Researcher: How can a nanobody grip a site that mixes greasy side chains and strand backbone with charged loops? The target is an AlpA family transcriptional regulator from Alphaproteobacteria.

Target: MADAAAAPGSAGADAPLVIRPGDRLIDLKEVKARTSLSTATIYRRRGRTFPRSYPISESRVAWLQSDVDRWIQEQISKGQ

Starting nanobody: QVQLQESGGGLVQAGGSLRLSCAASGNFKSDNTMGWYRQAPGKEREFVASIIGPRIITYADSVKGRFTISRDNAKNTVYLQMNSLKPEDTAVYYCAVGDGYGLDEESKYDYWGQGTQVTVSS

Predicted structure:
């Protein structure tokens, strides 16, 4: 298990994030629907064993749909 | 309501640079998507670039590496720095604002500016 120290990528990366045309940002509600993970699990693992989130504003975060879908495929492959 | 005013267009020689600005006023939120579209004569309007907040950016492939979008939330202004301009960049450039996660989805932009002409001579 990763150590309990705050993950470097959990938030606050100030460099611009450049997203390819055709990808989507999805919010926590959609992440939970796609993954069936709890809010606590998502926030604990993001930027470590789950894709990082990106701050949209002071109070909102989102995930790249492609990152989450890739993570899901990786979980399916591991269960083989 | 949101009102948008573009500026900075003009005539420039190929290889040159221009910086477009779009000032937003009215009921504008800092997490709205701001974007640039362009329309050349006889063509459909096409996506150029978008920004959500100060750092979430999408570029059309045709401009990536030459154009840079940025945003000043204190001034409610988005900028498009256009470098290495080519004659095919000639178009009316429109600023647009949308709710949420508009990115390159044109239907997600609710408010549009009047446009500013950019003409790149060979």
């Amino acid at each position: 298990m990763a150590d309990a120290a705050a993950a470097p990528g959990s938030a606050g990366a100030d460099a611009p994030l450049v997203i390819r045309p055709g990808d989507r940002l999805i919010d926590l509600k959609e992440v939970k629907a796609r993954t069936s993970l709890s809010t606590a699990t998502i926030y604990r693992r993001r930027g470590r064993t789950f894709p990082r989130s990106y701050p949209i504003s002071e109070s909102r975060v989102a995930w790249l749909q492609s990152d989450v879908d890739r993570w899901i495929q990786e979980q399916i492959s591991k269960g083989q | 309501q949101v009102q948008l005013q573009e500026s900075g267009g003009g005539l420039v020689q190929a290889g040159g640079s221009l910086r477009l600005s779009c000032a937003a006023s009215g009921n504008f939120k800092s997490d709205n998507t701001m974007g640039w579209y362009r329309q050349a004569p006889g063509k459909e309007r096409e996506f150029v670039a978008s920004i959500i907040g100060p750092r979430i950016i999408t570029y059309a492939d045709s401009v990536k590496g030459r154009f840079t979008i940025s945003r000043d939330n204190a001034k409610n202004t988005v900028y498009l720095q256009m470098n290495s301009l080519k004659p095919e960049d000639t178009a009316v450039y429109y600023c647009a604002v949308g709710d949420g996660y508009g990115l390159d989805e044109e239907s997600k932009y609710d408010y549009w500016g009047q446009g500013t002409q950019v003409t790149v001579s060979s």

Modeller: All structures and outcomes here are model predictions, not measurements, and real binding may differ. Numbering is sequential along each chain. Edits are always in the binder, and each candidate is built on the incumbent, the best design so far.

Researcher: Take D31Q, R55V and I56E. Binder D31 and R55 form salt bridges with target R60 and D14, while binder I56 rests against target I19, L25 and I56. Is predicted binding more or less avid than the incumbent's?

Modeller: Far less avid, with no reliable pose. Putting a charge among hydrophobic side chains is probably costly, though the salt-bridging residues go too.

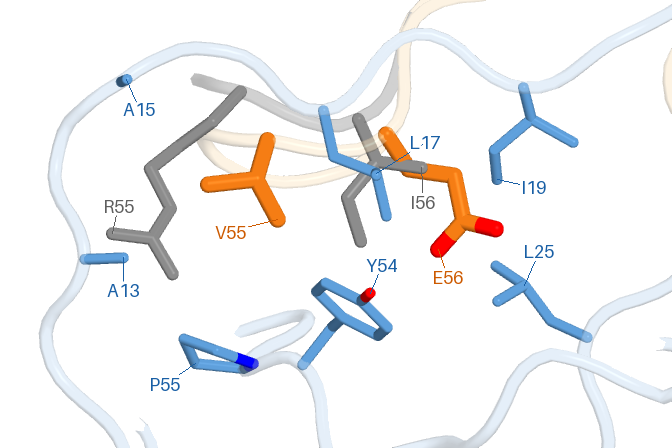
I56E and R55V overlaid on the earlier pose near target L17, I19 and L25, with old side chains gray, new ones orange and target residues blue. Each close-up shows one of several predicted models, with close polar atoms joined by dashes; some don't hold up in repeat predictions, and the text doesn't count them.

Researcher: With D31L, R55I and T58L, where T58 hydrogen-bonds to target I19's backbone and touches P21, predicted binding weakens. True or false?

Modeller: False; it is about equal, so the incumbent stays. Binder L31 makes no lasting contact, but I55 keeps a backbone bond to target L17, and L58 lies against target I19 and P21. The salt bridges appear dispensable here.

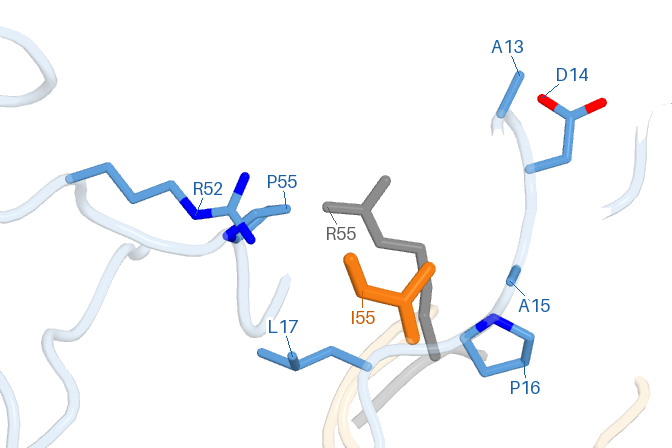
R55I near target D14, L17 and P55.

Researcher: Consider G53S, I57V and T58V. Binder G53 grazes target I56, and I57 pairs backbones with target L17 and I19. Does predicted binding retain, exceed or fall short of the incumbent's?

Modeller: It roughly retains it, and nothing is adopted. Binder V57 preserves the pairing and touches target P16 and V18, while V58 keeps the packing without the hydrogen bond. Backbone pairing can evidently survive a side-chain swap.

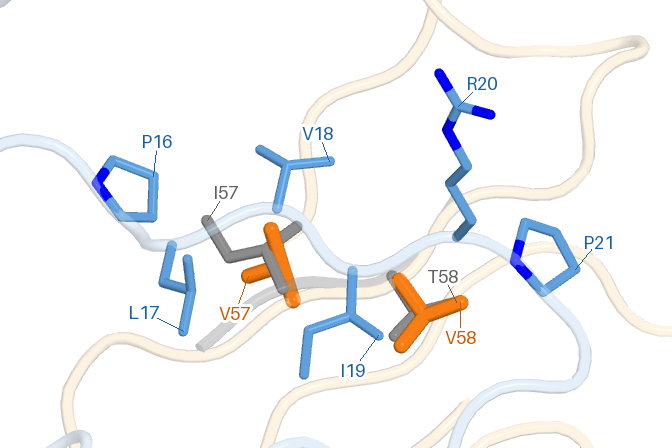
I57V and T58V along target P16 to P21.

Researcher: How avid is the prediction for I52D, I57V and Y59W? Binder I52 skims target L25 and I56, and Y59 skims target V18, I19 and P21.

Modeller: Less avid, and the placement is uncertain. Since I57V was tolerated earlier, suspicion falls on aspartate beside a greasy surface, or on tryptophan's bulk.

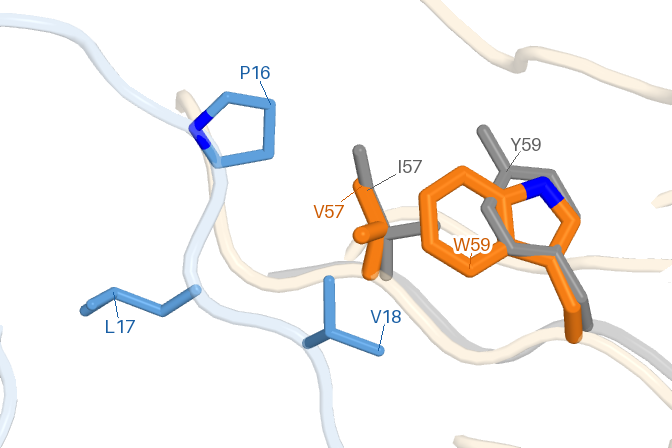
I57V and Y59W near target P16, L17 and V18.

Researcher: Next come D31E, R55P and D104Q. Binder D104 touches target P21 and bonds to G22's backbone. True or false: modelled binding declines.

Modeller: True, and no convincing complex emerges. Proline lacks an amide hydrogen and constrains the backbone, which could disturb pairing with target L17, but its effect isn't isolated.

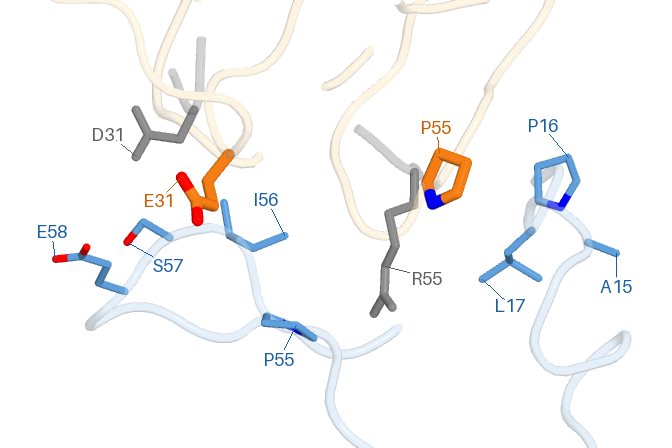
R55P and D31E near target L17, P55 and S57.

Researcher: Where do I57A, T58A and Y101L leave predicted binding? Binder Y101 contacts target L25, I56 and A62, and hydrogen-bonds to R60.

Modeller: About level, so the incumbent remains. Binder A57 still pairs with the strand, A58 hardly reaches target I19, and L101 meets target L25, I26 and D27. The tyrosine's hydrogen bond seems unnecessary.

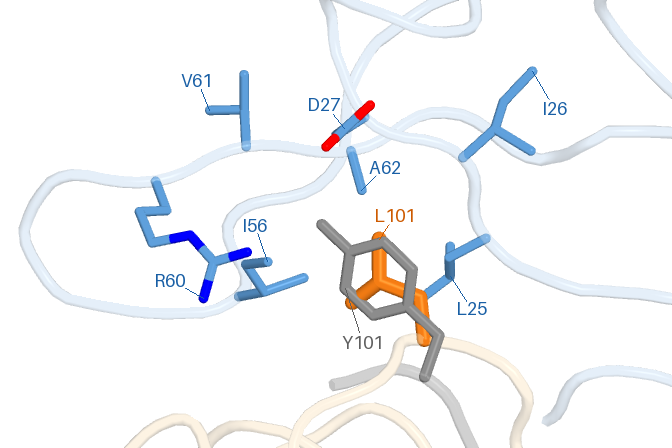
Y101L near target L25, I26 and D27.

Researcher: Do D31L, I52Q and I56F, altering the partner of target R60 and both isoleucines near target L25, give more or less avid predicted binding?

Modeller: Less avid, without a dependable pose. D31L was tolerated before, so a polar residue at binder 52 or a rigid ring at 56 is the likelier problem.

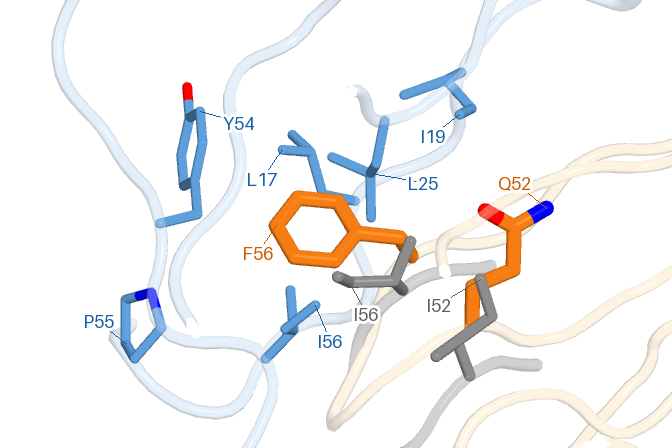
I56F and I52Q near target I19, L25 and Y54.

Researcher: I56V, T58Y and Y59W change three binder residues bordering target I19. True or false: expected binding drops.

Modeller: True; the model cannot settle on an arrangement. Valine may underfill the hydrophobic patch, or adjacent aromatics may crowd the strand.

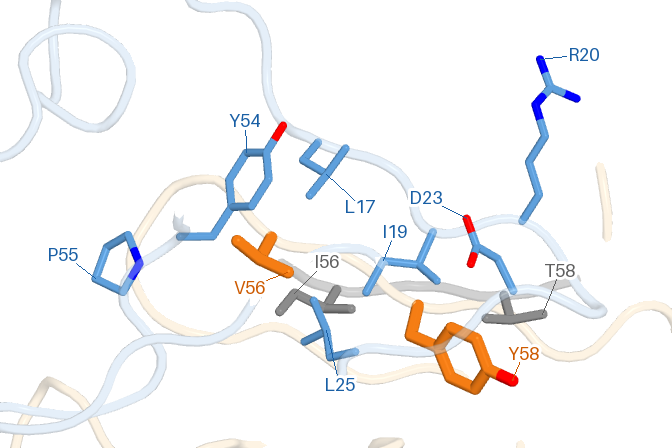
I56V and T58Y near target L17, I19 and L25.

Researcher: G53I, T58I and D104S alter residues by target I56, I19 and G22, respectively. Is predicted binding retained, exceeded or reduced?

Modeller: Reduced, with no trustworthy pose. Binder 58 has accepted valine and leucine, so I suspect bulk at 53 or the loss of the aspartate.

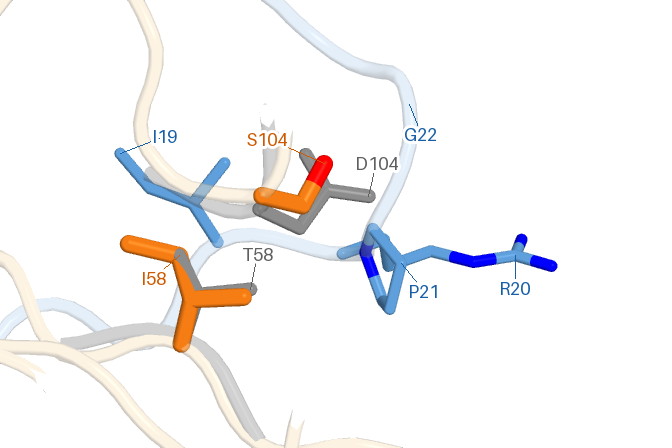
T58I and D104S overlaid on the earlier pose beside target I19 to G22.

Researcher: What about I57T, T58S and L103I? The first two lie along the target strand, and binder L103 leans on target R24. More or less avid in the prediction?

Modeller: Far more avid, and this becomes the incumbent. Binder I103 spans target I19, D23, R24 and L25, while T57 and S58 preserve the bonds to the strand. Framework F47 reaches target P21, and R55 adds a bond to target A15's backbone. Both salt bridges disappear, suggesting that closer fit matters more, though no single edit can take credit.

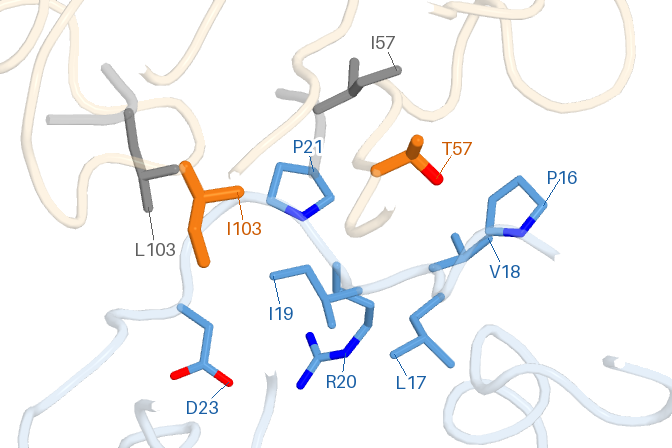
L103I and I57T near target L17, I19 and D23.

Researcher: Now P54N and D104S. Binder P54 brushes target P55, and D104 still holds target P21 and G22. True or false: predicted binding suffers.

Modeller: True, greatly. Binder N54 has no stable partner, S104 bonds to target P21's backbone instead of G22's, and I103 loses target L25. Proline may have braced its loop, or aspartate may have positioned CDR3.

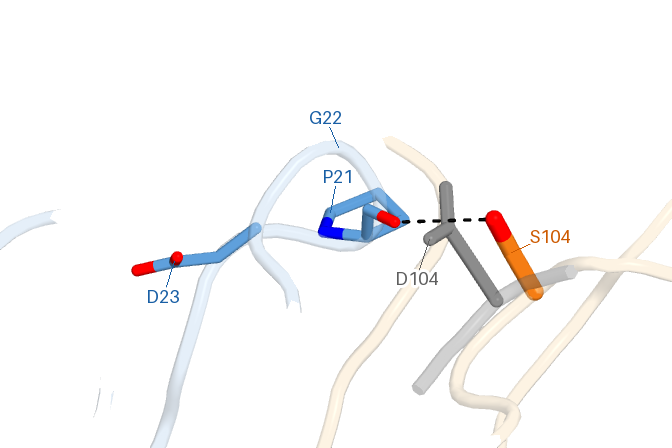
D104S beside target P21, G22 and D23.

Researcher: Do R55M and Y59K match, exceed or fall short of the incumbent's computed binding? Binder R55 bonds to the backbone of target A13 and A15, while Y59 only grazes the strand.

Modeller: They fall far short. Binder M55 keeps the pairing with target L17 and touches target P55, but cannot replace arginine's side-chain hydrogen bonds. That may matter in this incumbent, although K59, with only glancing contacts, could also contribute.

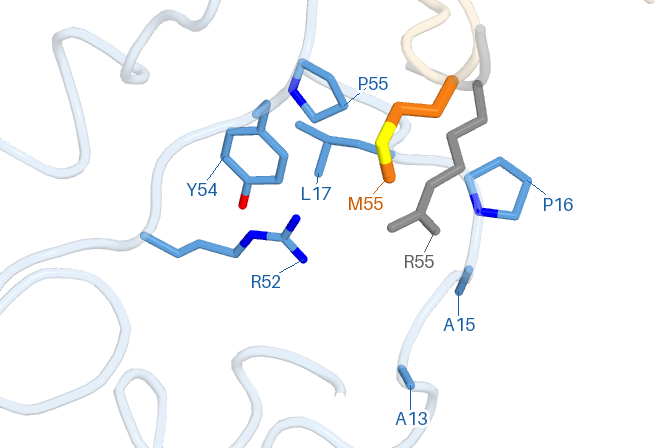
R55M near target A13, A15 and P55.

Researcher: Try D31Y, I52M and I103W. Binder D31 touches target S57, I52 meets target L25 and I56, and I103 nestles between target I19 and L25. How avid is predicted binding?

Modeller: Far less avid, and the pose is unresolved. Tryptophan plausibly overfills the space isoleucine suits, but the other edits cloud that inference.

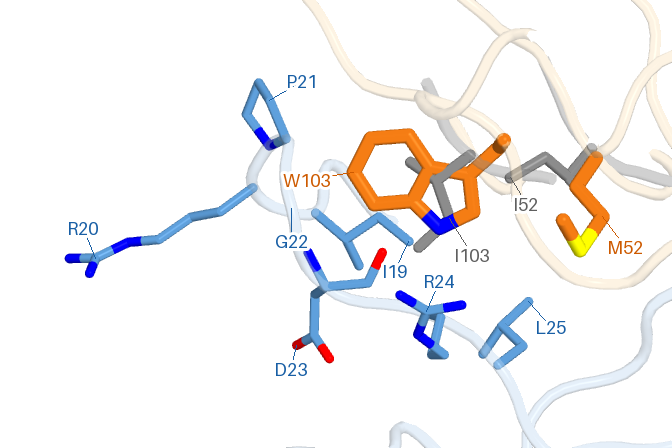
I103W and I52M near target I19, R24 and L25.

Researcher: Then I56L, Y101L and G102S. Binder I56 contacts target L17, I19 and Y54 to I56; Y101 contacts target L25, D27 and I56; G102 has no steady partner. True or false: modelled binding worsens.

Modeller: False; it improves, and all three carry forward. Binder L56 sits against target L17, I19 and Y54, L101 touches target L25, and S102 remains free. Binder T57 adds a bond to target L17's backbone, and the D31 salt bridge returns. The leucines may let the loops seat better.

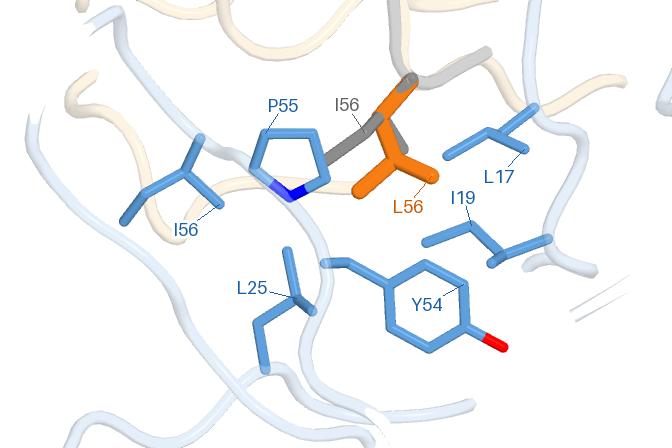
I56L near target L17, I19 and Y54.

Researcher: D31Y, R55F and S58A replace binder side chains that make polar contacts with target R60, A13 and A15, and I19, respectively. Where does predicted binding stand?

Modeller: It falls short. Binder F55 lies against target D14, L17, Y54 and P55, A58 still touches target I19, and Y31 finds no regular partner. The added packing apparently fails to repay the lost polar bonds.

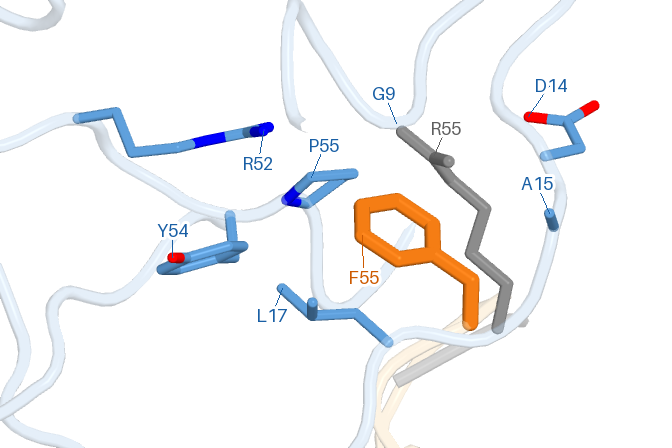
R55F near target D14, L17, Y54 and P55.

Researcher: Do E105R and Y109F, at binder positions with no persistent target contact, make expected binding more or less avid?

Modeller: More avid, giving a new incumbent. Binder F109 stays clear of the target. R105 approaches target R24, a like charge, while binder K108 no longer does. These contacts don't explain the gain.

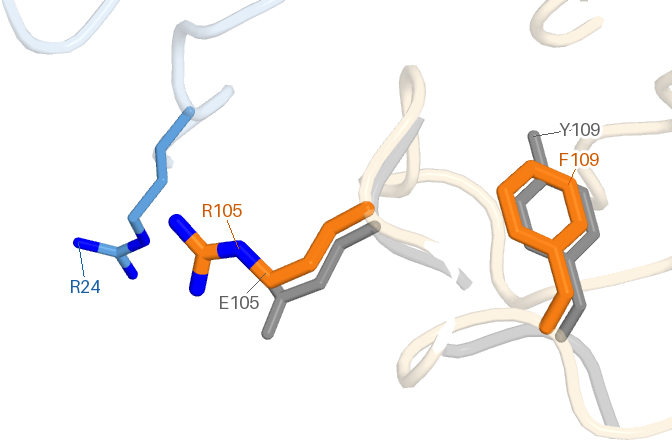
E105R and Y109F with target R24.

Researcher: Consider T57V, G100S and I103L. Binder T57 bonds to the strand, G100 skims target I56, and I103 contacts target I19, R24 and L25. True or false: predicted binding weakens.

Modeller: True, sharply. Binder V57 keeps the pairing but lacks the hydroxyl that bonded to target L17. L103 touches only target I19, and S100 just brushes target I56 and R60. Both the hydroxyl and isoleucine's branching may matter.

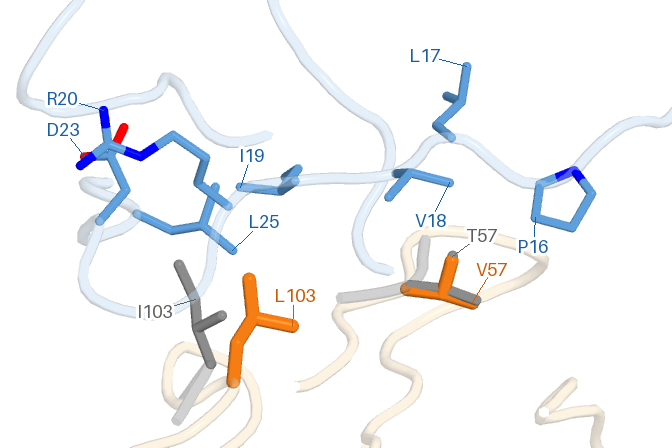
I103L and T57V near target L17, I19 and L25.

Researcher: With D31Y and R55Y, replacing the partners of target R60 and the A13 to A15 loop, is computed binding retained, exceeded or reduced?

Modeller: Greatly reduced, with no credible docking. Tyrosine probably substitutes poorly for these polar contacts, though either edit could be responsible.

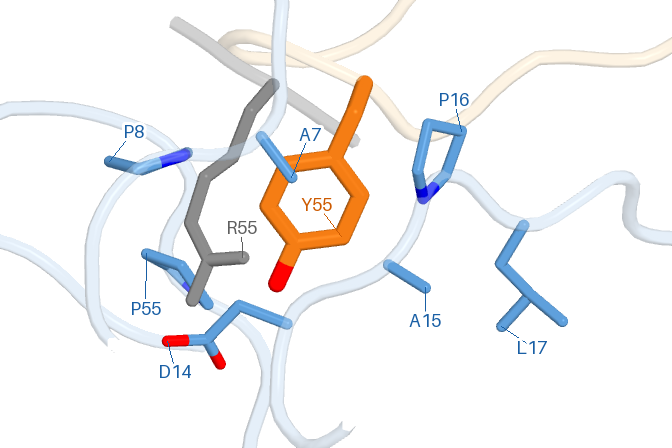
R55Y near target D14, A15 and L17.

Researcher: And T57I with R105G? Binder T57 bonds to target L17 and I19, while R105 sits near target R24. More or less avid, as predicted?

Modeller: Far less avid, with no clear pose. Isoleucine served in the starting design, but here it removes a bonding hydroxyl, and glycine may loosen CDR3.

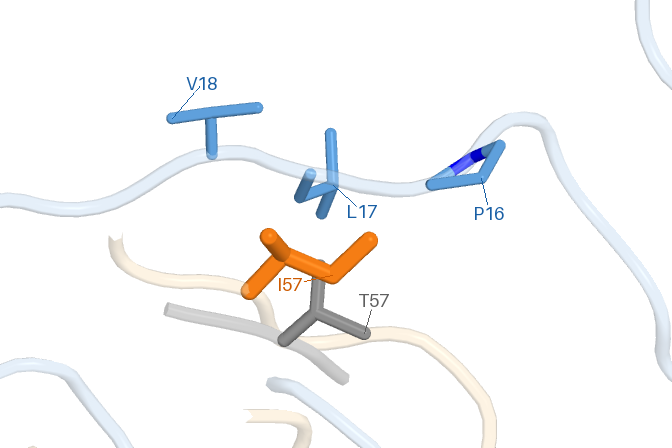
T57I beside target P16, L17 and V18.

Researcher: Which design is best overall, and what does this target want?

Modeller: The best carries I56L, I57T, T58S, Y101L, G102S, L103I, E105R and Y109F. Its predicted binding is far better than the start's, with moderate confidence in the interface.

Final nanobody: QVQLQESGGGLVQAGGSLRLSCAASGNFKSDNTMGWYRQAPGKEREFVASIIGPRLTSYADSVKGRFTISRDNAKNTVYLQMNSLKPEDTAVYYCAVGDGLSIDRESKFDYWGQGTQVTVSS

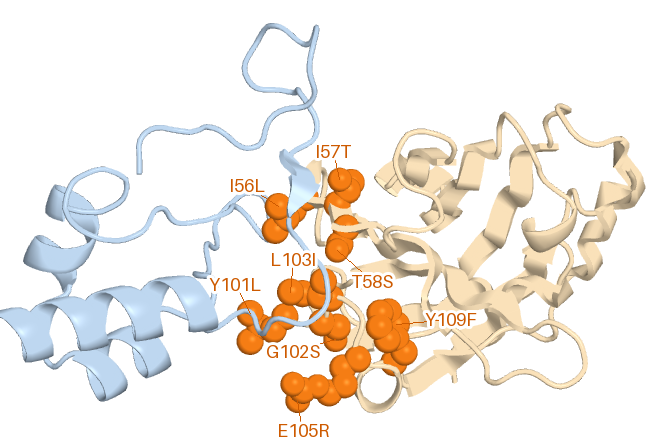
The final complex, with the target pale blue, the binder pale orange and side chains differing from the start as orange spheres.

Modeller: The predictions favor a CDR2 that pairs its backbone with target L17 and I19. In the best design, binder R55, T57 and S58 reinforce this with side-chain hydrogen bonds to target backbone, although early candidates tolerate nonpolar replacements. Medium aliphatic residues, binder I52, L56, L101 and I103, cover the hydrophobic surface around target I19, L25, Y54 and I56. Binder D104 holds the target's P21 and G22 loop and, like P54, seems worth keeping, while the D31 salt bridge looks optional.

The predictions disfavor polar residues at binder 52 or 56, proline at 55, and new aromatics at 31, 55, 56, 58, 59 or 103. Since edits come in groups, these preferences remain inferences.